# Mutations in a nanobody directed at the ATP-cone domain of 2-phosphoglycerate kinase

The target was the ATP-cone domain of 2-phosphoglycerate kinase from *Methanococcus maripaludis*.

Target sequence: SRILVTDKEYDMPFSKGLLARSLSAAGMKPSESYTLAREIERDLNEQNVLKISKDELRRRVYYTLINRDYEGIGEKYLLWRRVLKKHS

Starting nanobody, numbered sequentially along the chain: EVQLVESGGGLVQPGGSLRLSCAASGFTSSFKFMSWVRQAPGKGLEWVATIASRGSFIDYVDSVKGRFTISRDNAKKSLYLQMNSLRAEDTAVYYCAKNIVYYNLKKPDYRGQGTLVTVSS

All structures and effects on binding described here were computed predictions, not experimental measurements.

## The tip of CDR2

The binder mutation p.Arg54Asn was predicted to improve binding slightly and was carried forward. Arg54, in CDR2, had formed salt bridges with Glu71 and Glu75 on a target helix, whereas the shorter, neutral asparagine only grazed Glu71. Elsewhere, binder Tyr103 gained contact with target Tyr63. The salt bridges may have contributed little, as is common when a flexible, charged side chain must give up both water and mobility to form them.

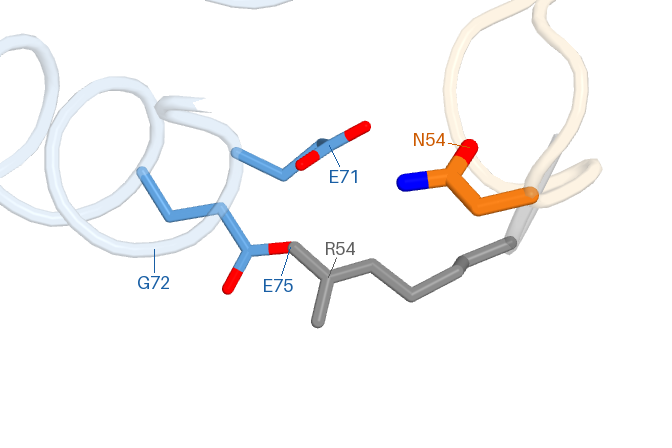
Binder p.Arg54Asn, with the old side chain in gray, the new one in orange, and target Glu71, Gly72 and Glu75 in blue. These views use one predicted model apiece and draw its polar contacts as dashes; a bond that most other predictions lack is treated as absent in the text.

## Around target Tyr63

A design with p.Val101Thr in CDR3 underperformed the best design so far in silico and was set aside. Valine had rested against target Tyr63, and the similarly shaped threonine kept that contact while adding a hydrogen bond. Binder Lys32 and Thr50 gained contacts, but binder Phe33 lost its packing against target Ile66 and Asn67. In this background, the new bond perhaps failed to offset that loss and the cost of burying a hydroxyl.

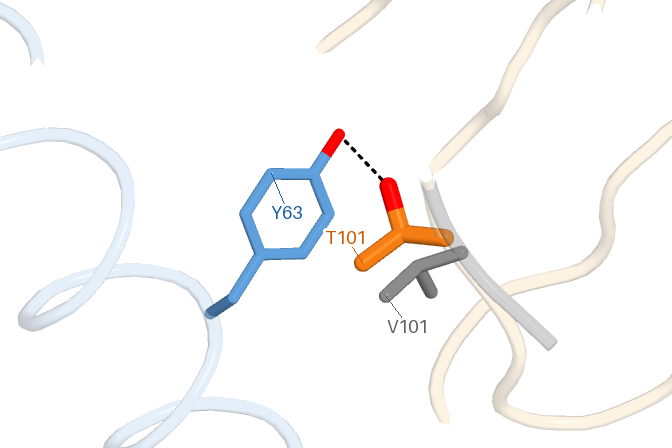
Binder p.Val101Thr beside target Tyr63.

The combination p.Ser53Arg + p.Phe57Tyr + p.Val101Thr was predicted to impair binding and was not kept. In CDR2, Ser53 had lacked a consistent partner, and Arg53 formed a salt bridge with target Glu71. Tyr57 retained the phenylalanine's contacts with target Tyr62 and Tyr63 and also reached Leu78. Binder Thr101 lay against Tyr63, as valine had, while binder Asp59 lost its hydrogen bond to that tyrosine. Having been deleterious alone, p.Val101Thr was a plausible contributor.

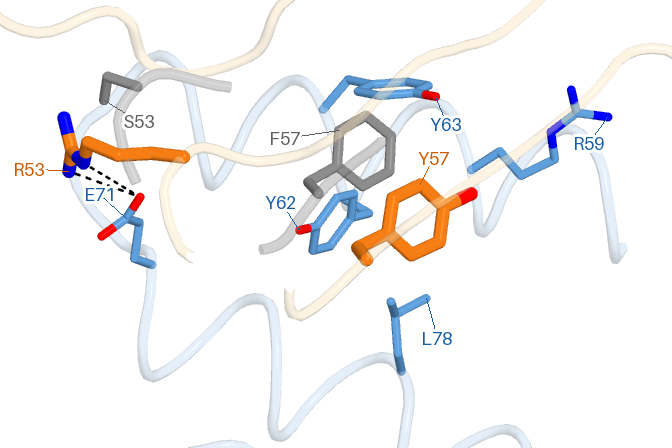
Binder p.Ser53Arg + p.Phe57Tyr with target Arg59, Tyr62, Tyr63, Glu71 and Leu78.

In CDR1, p.Phe33Leu was predicted to be neutral and was not adopted. Phenylalanine had contacted target Tyr63, Ile66 and Asn67. Leucine kept Tyr63 and Ile66, and binder Thr50 settled against Tyr63. A smaller aliphatic side chain thus seemed sufficient to cover this hydrophobic patch.

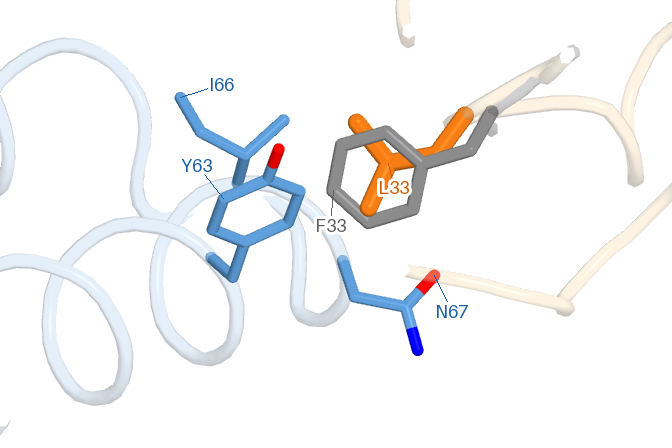
Binder p.Phe33Leu with target Tyr63, Ile66 and Asn67.

## Binder position 59 and the surrounding loops

The CDR2 mutation p.Asp59Tyr was predicted to destabilize the complex severely. Binder Asp59 had formed a salt bridge with target Arg59 and had both touched and hydrogen-bonded to target Tyr63. The mutant could not be placed reliably on the target, so its contacts were unknown. Loss of the negative charge, the bulk of the ring, or both probably accounted for the result, and aspartate was retained.

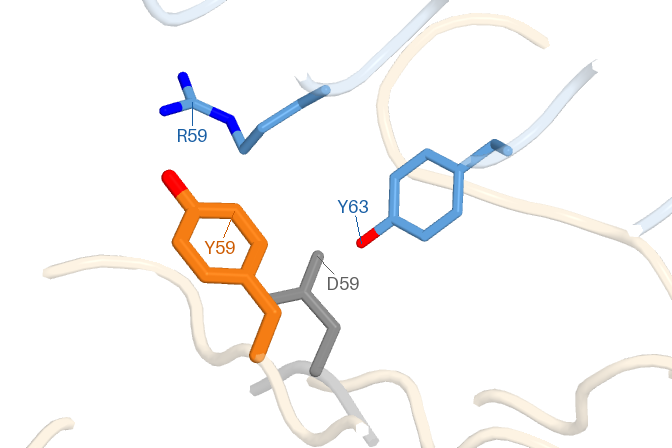
Binder p.Asp59Tyr with target Arg59 and Tyr63.

With p.Lys32Gln + p.Asn54Phe + p.Tyr102Trp, the nanobody was predicted to bind worse, and the set was dropped. Lys32 in CDR1 had paired with Asp69 in a target loop, and binder Asn54 had only brushed target Glu71. Tyr102 in CDR3 had hydrogen-bonded to target Glu56 while lying against Glu56, Arg59 and Tyr63. The new binding geometry was uncertain. Glutamine lacks the lysine's charge and tryptophan the tyrosine's hydroxyl, so either loss could have mattered, as could a hydrophobic ring near Glu71.

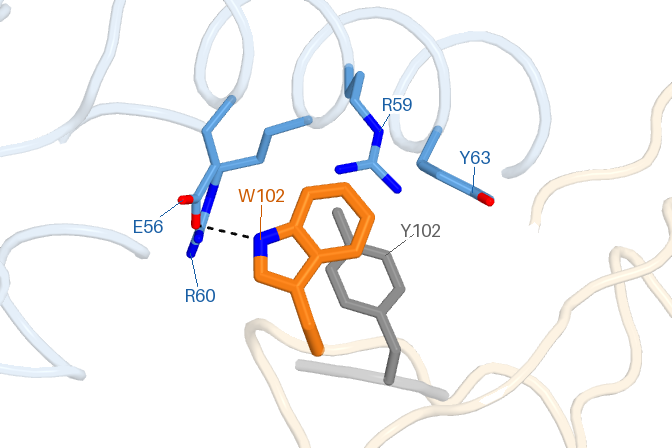
Binder p.Tyr102Trp with target Glu56, Arg59, Arg60 and Tyr63.

The design p.Lys32Asn + p.Asp59Trp + p.Val101Ile underperformed by a wide margin in silico and was discarded. It removed the side chains that had formed salt bridges with target Asp69 and Arg59, and it enlarged the valine beside target Tyr63. No dependable arrangement of the complex emerged. The outcome resembled that of the earlier aromatic replacement of binder Asp59, although the individual effects could not be separated.

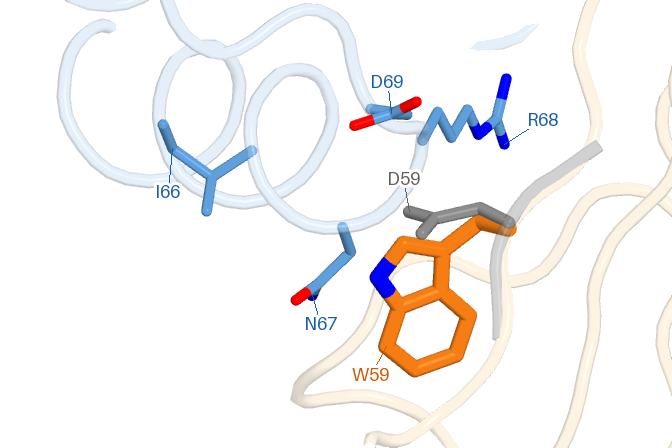
Binder p.Asp59Trp, with the previous binder superimposed on the new pose, near target Ile66, Asn67, Arg68 and Asp69.

Together, p.Asp59Val + p.Tyr102Glu + p.Tyr103Glu were predicted to be strongly deleterious, leaving p.Arg54Asn as the best design so far. Valine could not reproduce the aspartate's polar bonds to target Arg59 and Tyr63. The glutamates replaced CDR3 rings that had covered target Glu56, Arg59, Arg60 and Tyr63. The mutant's position on the target was unresolved, but adding acids near the arginines apparently did not make up for what was removed.

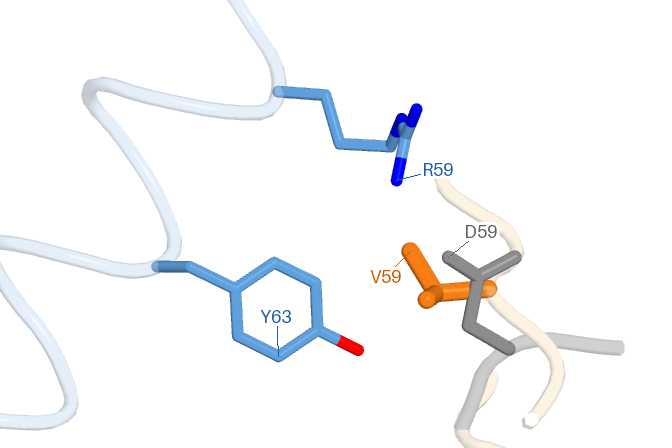
Binder p.Asp59Val with target Arg59 and Tyr63.

Introducing p.Asn54His + p.Phe57Val + p.Tyr102Glu was predicted to impair binding, and none of these mutations was kept. Where asparagine had skimmed target Glu71, His54 hydrogen-bonded to target Tyr62 and Glu75. Binder Glu102 traded the tyrosine's packing and its bond to target Glu56 for a salt bridge with Arg59 and a hydrogen bond to Tyr63. Binder Val57 lost the phenylalanine's contacts with Tyr62 and Tyr63 and scarcely reached target Arg82. Among other shifts, binder Asp59 lost its hydrogen bond to Tyr63. The new polar interactions seemed a poor exchange for aromatic packing.

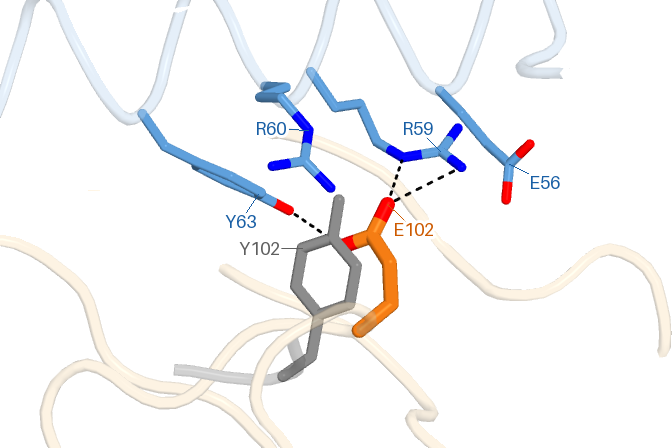
Binder p.Tyr102Glu with target Glu56, Arg59, Arg60 and Tyr63.

## CDR3, CDR1 and the base of CDR2

The CDR3 mutation p.Tyr103Trp left predicted binding essentially unchanged and was not adopted. Like tyrosine, tryptophan lay against target Arg60 and Tyr63, and it added a backbone hydrogen bond with target Gln47. Binder Lys32 and Phe33 also broadened their contacts. Either ring appeared adequate here, and the extra contacts brought no evident advantage.

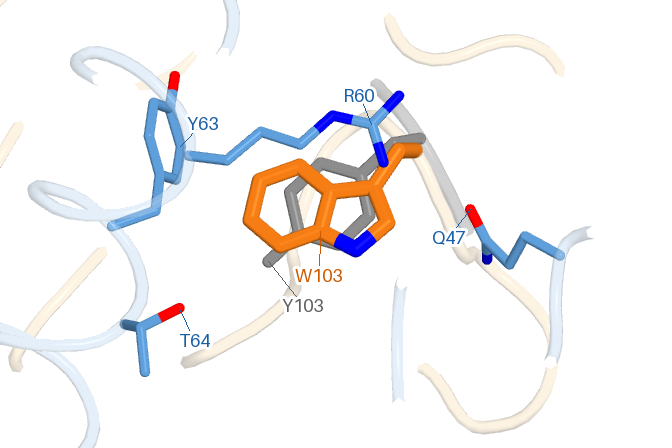
Binder p.Tyr103Trp with target Gln47, Arg60, Tyr63 and Thr64.

A design carrying p.Phe33Trp + p.Ser56Arg + p.Tyr103Trp was predicted to bind far worse and was set aside. Beforehand, binder Phe33 had covered target Tyr63, Ile66 and Asn67, binder Tyr103 had met target Arg60 and Tyr63, and Ser56 in CDR2 had made no persistent contact. The new complex was too uncertain to interpret. Because p.Tyr103Trp had been neutral alone, crowding by Trp33 or the long, charged Arg56 was the likelier cause.

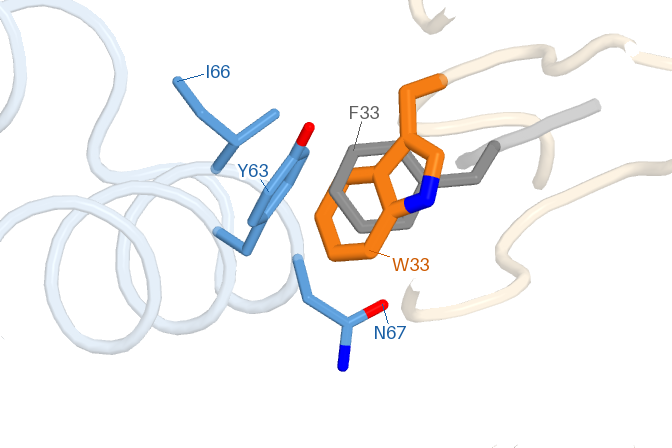
Binder p.Phe33Trp with target Tyr63, Ile66 and Asn67.

At the base of CDR2, p.Thr50Val was predicted to destabilize the complex greatly, so threonine stayed. Thr50 had made only marginal contact with target Tyr63, and the valine mutant had no well-defined placement. These contacts did not explain so large an effect. Since valine has a methyl in place of threonine's hydroxyl, that hydroxyl may have mattered near Tyr63 or within the binder itself.

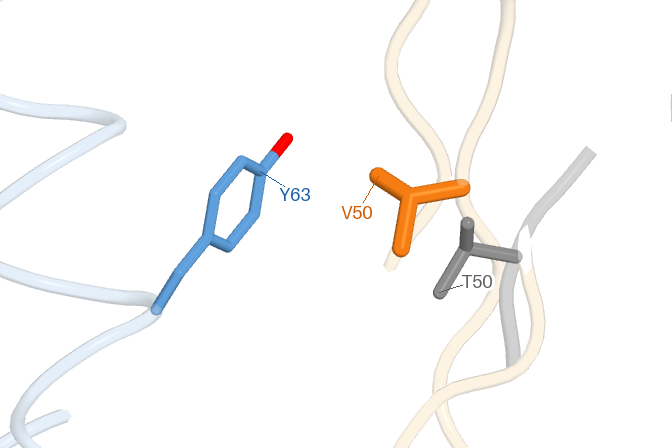
Binder p.Thr50Val beside target Tyr63.

The combination p.Phe33Leu + p.Val101Thr + p.Tyr103Trp outperformed the best design so far in silico and was carried forward with p.Arg54Asn. Binder Leu33 kept contact with target Tyr63 and Ile66 but not Asn67, and Trp103 preserved the packing against target Arg60 and Tyr63. Thr101 gave up the valine's contact with Tyr63 and lightly touched Asn67. Binder Thr50 now hydrogen-bonded to Tyr63, and binder Lys32 gained contact with target Ile66 and Glu71. Singly, these mutations had been neutral or, for p.Val101Thr, deleterious. Their joint benefit therefore suggested a cooperative repacking around Tyr63.

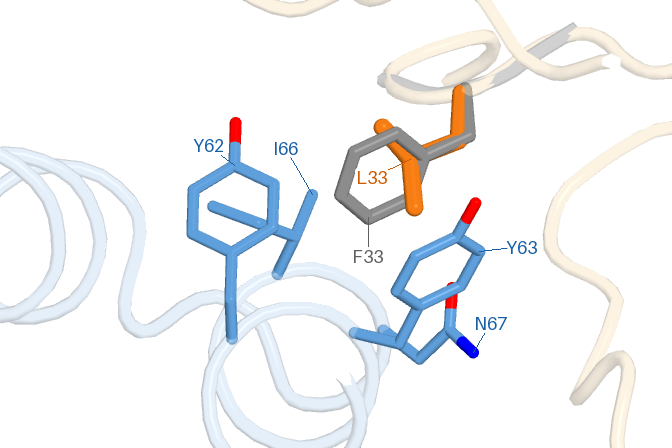
Binder p.Phe33Leu, with the previous binder superimposed on the new pose, near target Tyr62, Tyr63, Ile66 and Asn67.

## The surface around target Glu71 and Glu75

Adding p.Ala52Asn + p.Ser53Arg + p.Asn99Asp was predicted to be beneficial, and the set was retained. In CDR2, Ala52 and Ser53 had only just reached target Tyr62 and Glu71, respectively. Asn52 hydrogen-bonded to target Tyr62 and Glu75, and Arg53 formed a salt bridge with Glu71. In CDR3, a backbone hydrogen bond between Asn99 and target Asn67 gave way to a faint contact from Asp99. Longer hydrogen-bond donors plausibly suited the acidic helix surface, but no single mutation could be credited, and p.Ser53Arg had formed the same salt bridge in an earlier design that underperformed.

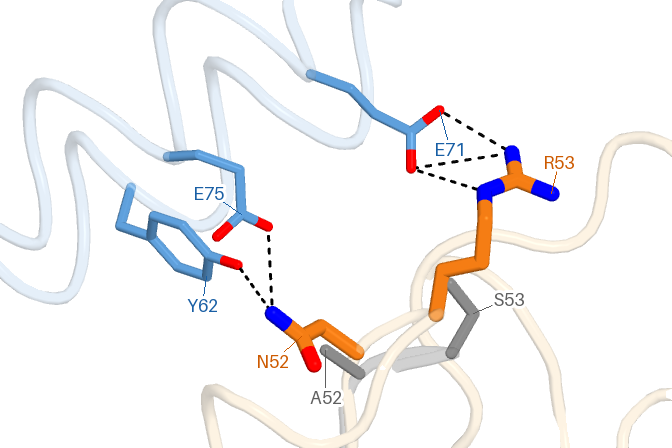
Binder p.Ala52Asn + p.Ser53Arg with target Tyr62, Glu71 and Glu75.

## The interface as a whole

The best design overall carried p.Phe33Leu + p.Ala52Asn + p.Ser53Arg + p.Arg54Asn + p.Asn99Asp + p.Val101Thr + p.Tyr103Trp. It was predicted to bind far better than the starting nanobody, with moderate confidence in the modelled interface.

Final sequence: EVQLVESGGGLVQPGGSLRLSCAASGFTSSFKLMSWVRQAPGKGLEWVATINRNGSFIDYVDSVKGRFTISRDNAKKSLYLQMNSLRAEDTAVYYCAKDITYWNLKKPDYRGQGTLVTVSS

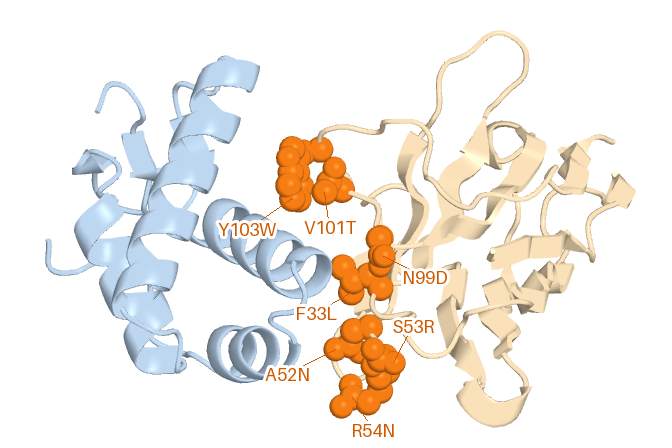
The final complex, with the target in pale blue, the binder in pale orange and side chains that differ from the start as orange spheres.

The predictions favored a binder that surrounded target Tyr63 with hydrophobic side chains: leucine or phenylalanine at binder position 33, aromatic rings at 57 and 102, and tyrosine or tryptophan at 103. Beside these, they favored small polar residues, namely Thr50 with its hydroxyl near Tyr63 and Asp59 bridging target Arg59 and Tyr63. Single mutations supported those polar residues most directly. At the acidic edge, the preferred design paired binder Lys32 with target Asp69, Arg53 with Glu71, and Asn52 with Glu75 and Tyr62, although this evidence, like that for positions 57 and 102, came from combined mutations.

The predictions disfavored replacing binder Asp59 with aromatic or aliphatic residues, or Thr50 with valine. They also disfavored combinations that removed the charge at 32, enlarged 33 to tryptophan, or exchanged the rings at 57, 102 or 103 for valine or glutamate. Threonine at 101 was favored only alongside Leu33 and Trp103. New hydrogen bonds and salt bridges did not ensure better predicted binding, and accompanied it only where the packing and polar bonds around target Tyr63 were largely preserved.